# Editing a nanobody against a colicin D immunity domain protein

The target is a colicin D immunity protein domain-containing protein from Actinomycetes.

Target sequence: MSVLERYRSLLCEEYGEELTTRIFDDPAFLNFVAEMHELEGGELDGVACEVAFHLVEHLDDNPGDSANDAYAELRRRLHPRGSA

Starting nanobody, numbered sequentially: EVQLVESGGGLVQAGGSLRLSCVASGITLEDERIAWYRQPPGNERDWVATIHRDRTLYADSVKGRFTVSRDNAKNTLYLQMNSLEPEDTATYYCWDLYERIWGQGTLVTVSS

Backbone model:
């Protein structure tokens, strides 16, 4: 079982299957992770895990928000690349 | 400049304990999303635990043995490792999602 699959299971246990599935099955999730991974050069599953946790946590804290609202919030939290 | 610096690694016997530190400069850790990762010799980095504000999540392999905590006054994250096993041997890193930066790592060796 990959790190990402284990992480998904842990998030399901903590936050419930519905919230977790909304993020992991959203095509935008994998695209966002791939974009970050290309810029970071790091381990794909690690980046995916932390992004997924942020998004699920956001939806848990803000039950009226959409997945798009969660992505917008994450983008506001990300610090600019290449800033001096 | 934003930096994360790990320390506290060393040689410890199986069953022992060790506490790692991750000291941040250039950012305030209280609102950051920080994770501990580890890289066993000859293997890929593997996730250990994450903390954001009051929420924590642990990998099954360390749950009950490892604890993450944060001291906001010292701008420092800790990883308390108990009941260490040889499989815990790795270089341990902290990583900040929002800054997208890694620390340099600190080596933990658990002897049998």
């Amino acid at each position: 079982m990959s790190v990402l699959e284990r992480y998904r299971s842990l998030l399901c246990e903590e936050y419930g299957e519905e919230l977790t599935t909304r993020i992991f099955d959203d095509p935008a999730f994998l695209n966002f992770v791939a974009e970050m991974h290309e810029l970071e050069g790091g381990e794909l599953d690690g980046v995916a895990c932390e992004v997924a946790f942020h998004l699920v946590e956001h939806l848990d804290d803000n039950p009226g928000d959409s997945a798009n609202d969660a992505y917008a919030e994450l983008r506001r939290r990300l610090h600019p690349r290449g800033s001096a | 400049e934003v930096q994360l610096v790990e320390s506290g690694g060393g040689l410890v016997q199986a069953g022992g304990s060790l506490r790692l530190s991750c000291v941040a400069s250039g950012i305030t850790l209280e609102d950051e999303r920080i994770a501990w990762y580890r890289q066993p010799p000859g293997n890929e980095r593997d996730w250990v635990a994450t903390i954001h504000r009051d929420r924590t999540l642990y990998a099954d392999s360390v749950k009950g043995r490892f604890t993450v905590s944060r001291d906001n006054a010292k701008n420092t994250l800790y990883l308390q490792m108990n009941s260490l096993e040889p499989e815990d041997t790795a270089t341990y890193y902290c990583w900040d999602l929002y800054e997208r930066i890694w620390g340099q790592g600190t080596l933990v060796t658990v002897s049998s």

All structures and binding outcomes here are computed predictions, not measurements.

## Design 1

Problem: Is L57T/R100L predicted to hold the target as well as the parent, the best design so far?

Solution: No, far less well, and no reliable pose emerges. In the parent, binder Leu57 (CDR2) rests on target Tyr7, Leu10, Leu11 and Phe53, while binder Arg100 (CDR3) forms a salt bridge with target Glu40. Threonine may cover that hydrophobic patch poorly, but the edits are not separated.

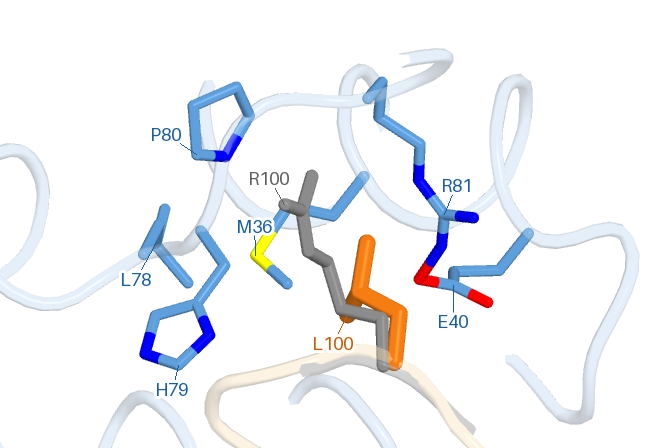
R100L overlaid on the parent's pose near target Met36, Glu40 and Leu78, with the old side chain gray, the new orange and the target blue. These views use one predicted model apiece and draw its polar contacts as dashes; the text goes by what most predictions agree on, which may be fewer bonds.

## Design 2

Problem: Does R53S/R100K reduce predicted affinity?

Solution: Yes, sharply. Serine at binder position 53 removes a positive charge near target Arg77 but makes no stable contact. Binder Lys100 still touches target Glu40, yet loses the salt bridge and the packing on Met36 and Leu78. Binder Leu57 also loses contacts, so the damage may extend across the interface.

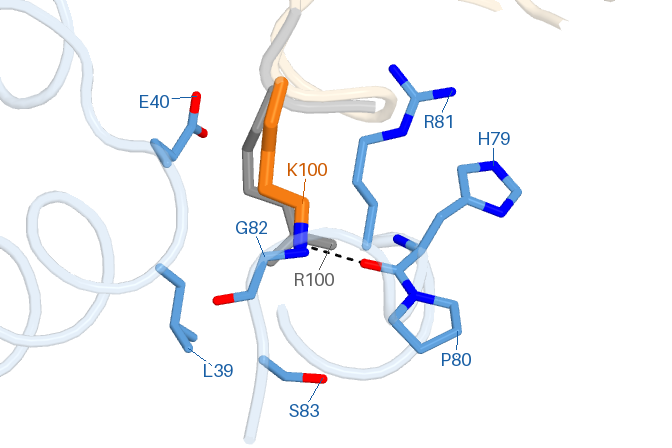
R100K near target Leu39, Glu40 and His79.

## Design 3

Problem: Is modelled binding impaired by R33V/Y98H?

Solution: Yes, it is impaired. Binder Val33 (CDR1) gives up the salt bridge to target Glu57 and packs on Glu50 and His54. Binder His98 (CDR3) gains a hydrogen bond to target Arg77 but loses tyrosine's contacts with His54 and Leu74. The smaller ring may fill this site less well, though either edit could be responsible.

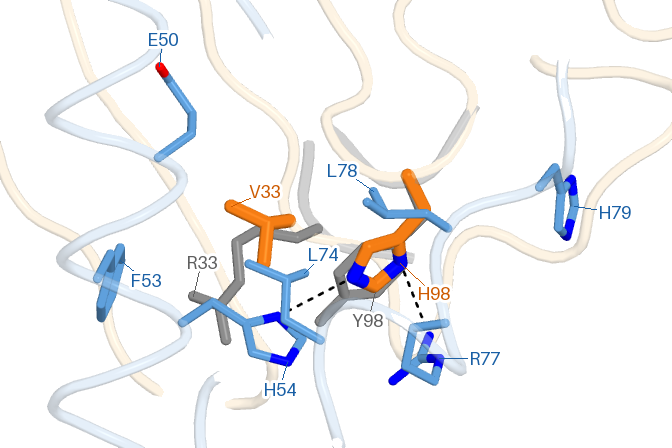
R33V/Y98H with target Glu50, His54, Leu74 and Arg77.

## Design 4

Problem: Is R55I/E99Y predicted to improve on the parent?

Solution: No, it is a large step backward, with no dependable pose. The parent's Arg55 (CDR2) pairs with target Glu57, Asp60 and Asp61, and its Glu99 (CDR3) hydrogen-bonds to target His79. Isoleucine cannot form salt bridges, and tyrosine adds bulk; which matters is unresolved.

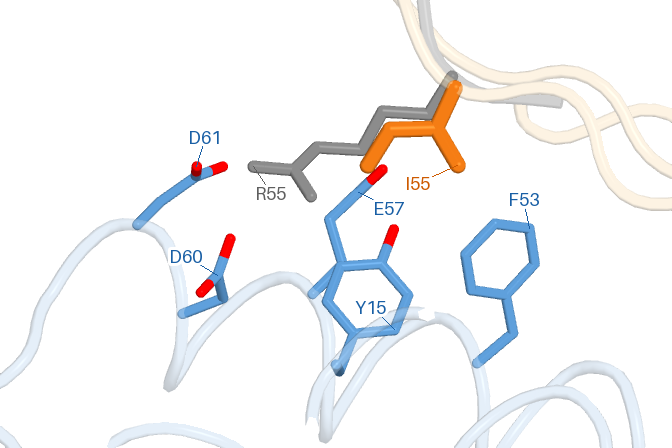
R55I overlaid on the parent's pose near target Tyr15, Glu57, Asp60 and Asp61.

## Design 5

Problem: Does T50L improve predicted binding, or is it a liability?

Solution: It is a severe liability, leaving no convincing pose. Binder Thr50 (CDR2) sits against target Glu50 and Phe53, hydrogen-bonding to the glutamate. Leucine is probably too large for this spot against the helix.

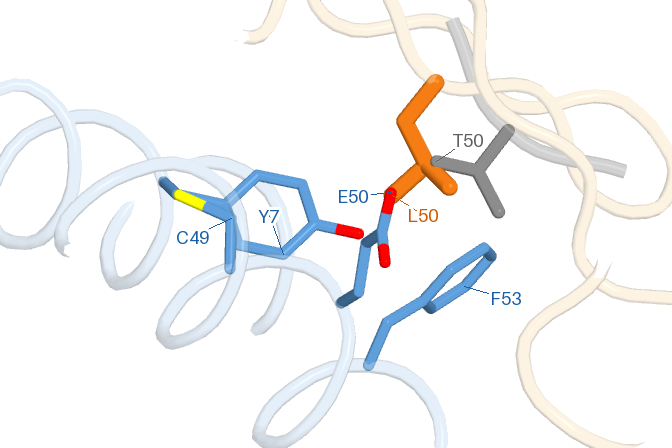
T50L near target Tyr7, Glu50 and Phe53.

## Design 6

Problem: Is L97Y/Y98L expected to hold the target as well as the parent?

Solution: No, much less well, and its placement is uncertain. In CDR3, the parent's Leu97 packs on target Glu50 and Val51, and its Tyr98 on target His54, Leu74 and Arg77. Crowding at the first site or losing the ring at the second could explain the drop.

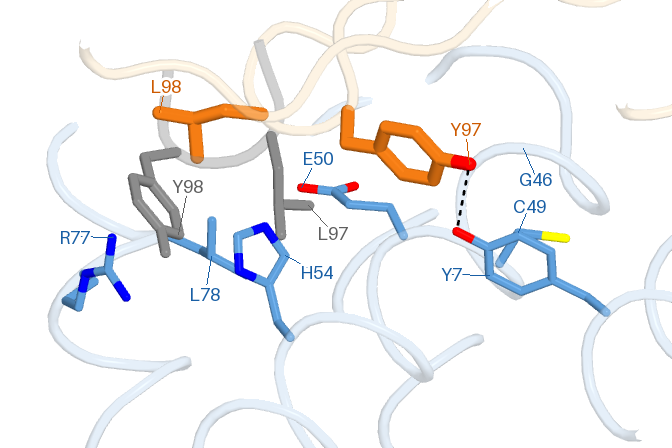
L97Y/Y98L with target Glu50, His54, Arg77 and Leu78.

## Design 7

Problem: Does R33L reduce predicted affinity?

Solution: No, it raises it, and this design becomes the parent. Binder Leu33 gives up the salt bridge to target Glu57 but packs across Glu50, Phe53 and His54. Binder Tyr37 gains a hydrogen bond to target Glu50, and binder His52 now meets target Phe53. Nonpolar packing here apparently outweighs an exposed charge pair.

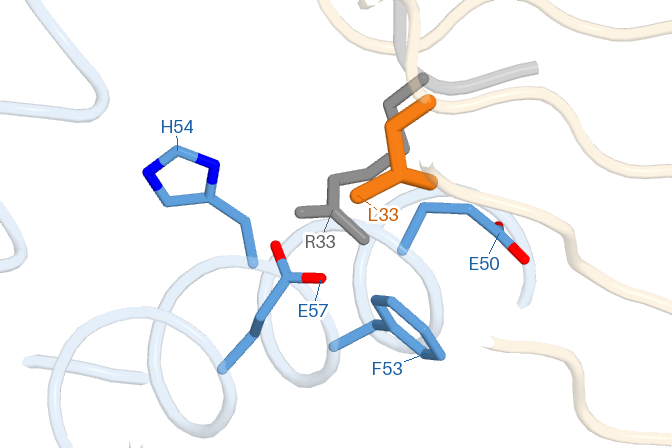
R33L with target Glu50, Phe53, His54 and Glu57.

## Design 8

Problem: Is modelled binding impaired by T50P/R100L?

Solution: Not at all; it is enhanced, and both edits are carried forward. Binder Pro50 loses threonine's hydrogen bonds but fits against target Tyr7 and Phe53. Binder Leu100 packs on target Met36 and Glu40, dropping both the Glu40 salt bridge and a likely repulsion from Arg81. Neither edit earns sole credit, but R100L's tolerability here casts suspicion on L57T in design 1.

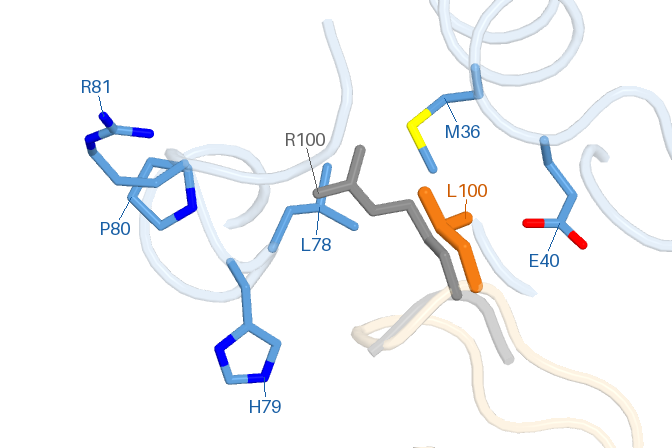
R100L near target Met36, Glu40 and Arg81.

## Design 9

Problem: Is I34M/E99A predicted to be an improvement on the parent?

Solution: Yes, and it becomes the new parent. Binder position 34 makes no lasting target contact with either residue. Binder Glu99 only grazes target His79 in the outgoing parent, whereas Ala99 packs against it, joined by binder Ile27 and Glu32. The small side chain may let CDR1 approach, though Met34 could also reshape that loop.

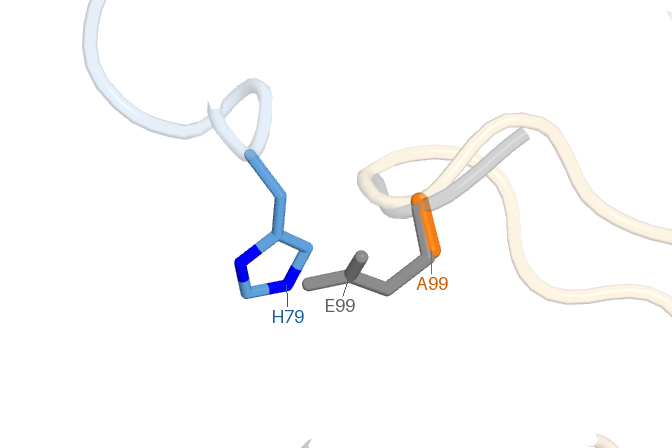
E99A beside target His79.

## Design 10

Problem: Does Y58M help or hurt predicted binding?

Solution: Neither; it is about neutral, and the parent stays. Tyrosine and methionine at binder position 58 (CDR2) both merely brush target Leu10, so there is probably little to gain or lose.

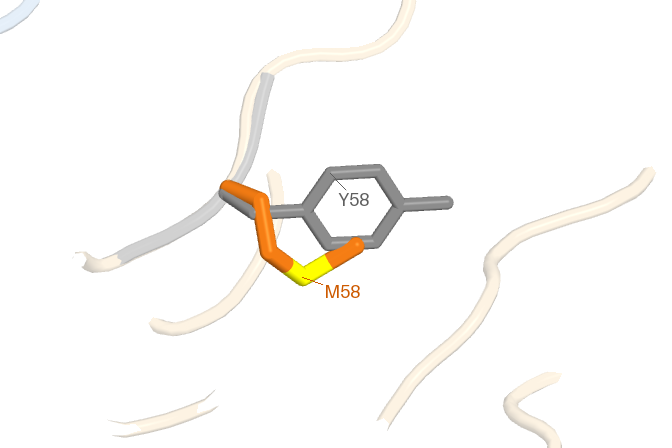
Y58M, with no target residue close enough to draw.

## Design 11

Problem: Is A35G/L100S predicted to hold the target as well as the parent?

Solution: No, far less well. Glycine at binder position 35 loses alanine's contact with target Glu50. Binder Ser100 hydrogen-bonds to target Glu40 but no longer reaches Leu39 or Leu78, and binder Tyr37 lets go of target Gly46. Both edits remove nonpolar packing, a plausible cause.

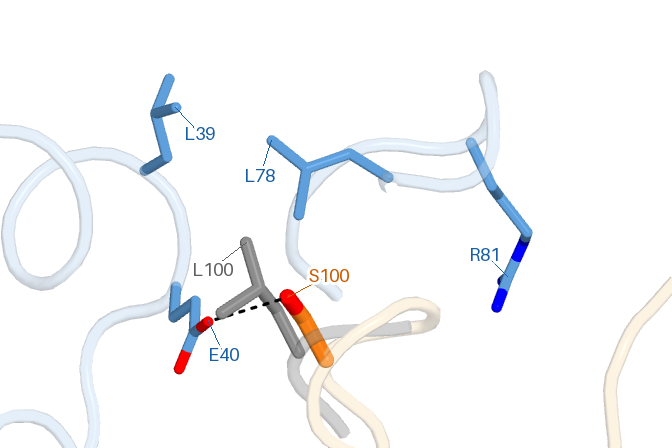
L100S near target Leu39, Glu40 and Leu78.

## Design 12

Problem: Does L33R reduce predicted affinity?

Solution: Yes, so Leu33 stays. Binder Arg33 recovers the salt bridge with target Glu57 and hydrogen-bonds to His54, but stops packing on Glu50 and Phe53. This reversal supports the inference from design 7 that packing matters more here than charge.

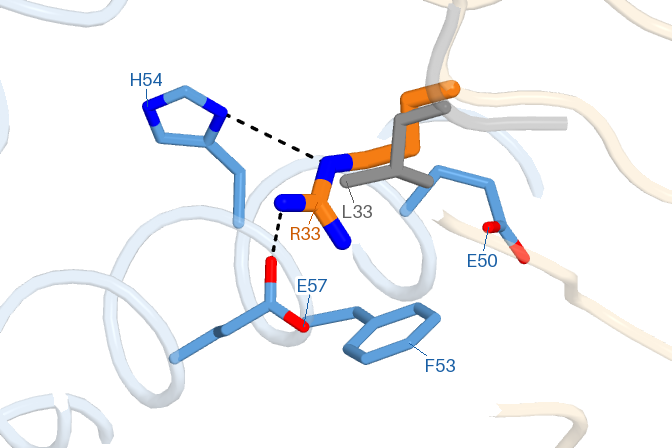
L33R with target Glu50, Phe53, His54 and Glu57.

## Design 13

Problem: Is modelled binding impaired by R55G/A99L?

Solution: Yes, severely, and no pose can be trusted. The parent's Arg55 now pairs with target Glu14 and Glu57 and lies against Tyr15; glycine has no side chain to do this. Leucine at binder position 99 may also crowd target His79. The two effects cannot be separated.

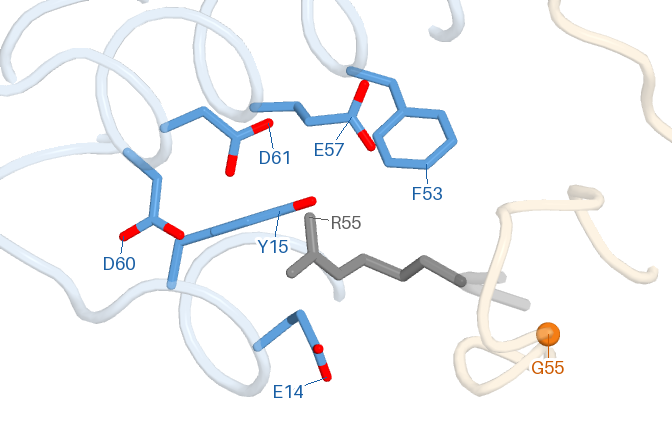
R55G overlaid on the parent's pose near target Glu14, Tyr15 and Glu57.

## Design 14

Problem: Is R55M predicted to improve on the parent?

Solution: No, the two are roughly equal, and Arg55 is kept. Binder Met55 loses the salt bridges but packs on target Glu14 and Phe53. The charge therefore seems dispensable, so designs 4 and 13 may instead suffer from poor reach at binder position 55 or bulk at 99.

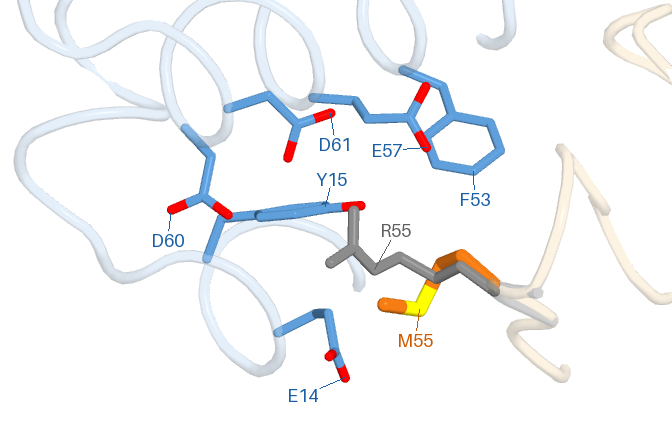
R55M near target Glu14, Tyr15 and Phe53.

## Design 15

Problem: Is Y98F a benefit or a liability for predicted binding?

Solution: Neither, and the parent is unchanged. Binder Phe98 loses the hydrogen bond to target His54 but still packs on His54 and Arg77, adds Leu74, and keeps the backbone hydrogen bond with His79. The hydroxyl appears optional.

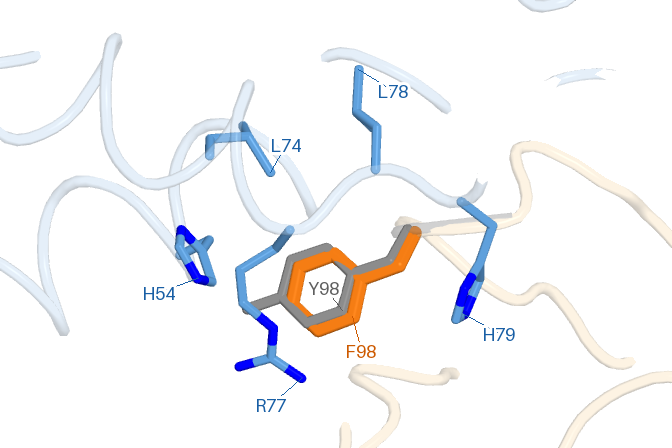
Y98F with target His54, Leu74, Arg77 and His79.

## Design 16

Problem: Is P50L/Y98L expected to hold the target as well as the parent?

Solution: No, far less well, with no credible pose. The parent's Pro50 nestles against target Tyr7, Leu10 and Phe53, and its Tyr98 against target His54 and Arg77. Leucine at 50 is already costly alone in design 5, so this result says little about Leu98.

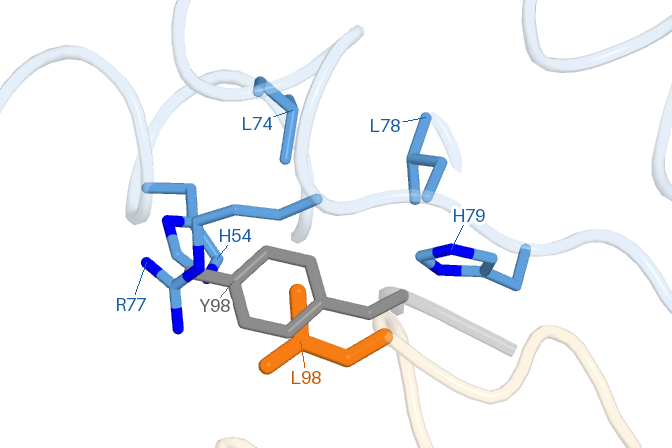
Y98L near target His54, Leu74 and Arg77.

## What this target wants

The best overall is design 9, carrying R33L/I34M/T50P/E99A/R100L and predicted to bind far better than the start.

Final sequence: EVQLVESGGGLVQAGGSLRLSCVASGITLEDELMAWYRQPPGNERDWVAPIHRDRTLYADSVKGRFTVSRDNAKNTLYLQMNSLEPEDTATYYCWDLYALIWGQGTLVTVSS

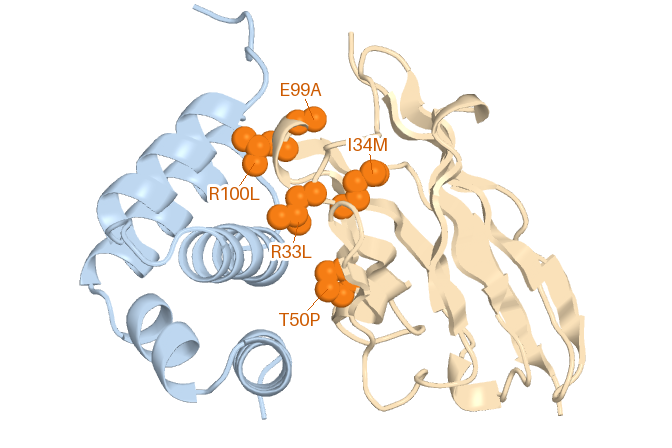
The final complex, with the target pale blue, the binder pale orange and the changed side chains as orange spheres.

The predictions favor close nonpolar packing on the target helix bearing Glu50, Phe53 and His54. That means leucine over arginine at binder position 33, and a compact residue at 50, such as proline or threonine, avoiding leucine. Binder position 98 accepts tyrosine or phenylalanine against target His54 and Arg77, while 55 accepts a long side chain, arginine or methionine.

Paired edits more tentatively favor a small binder residue at 99 beside target His79, leucine at 100 against target Leu39, Glu40 and Leu78, and keeping binder Ala35, Leu57 and Leu97. Binder framework residues Tyr37 and Trp47, and CDR3 residue Trp95, also carry the modelled interface but are never edited.

The predictions argue against bulk at binder positions 50 and probably 99, and against giving up packing for a salt bridge at 33, even though the target surface is acidic.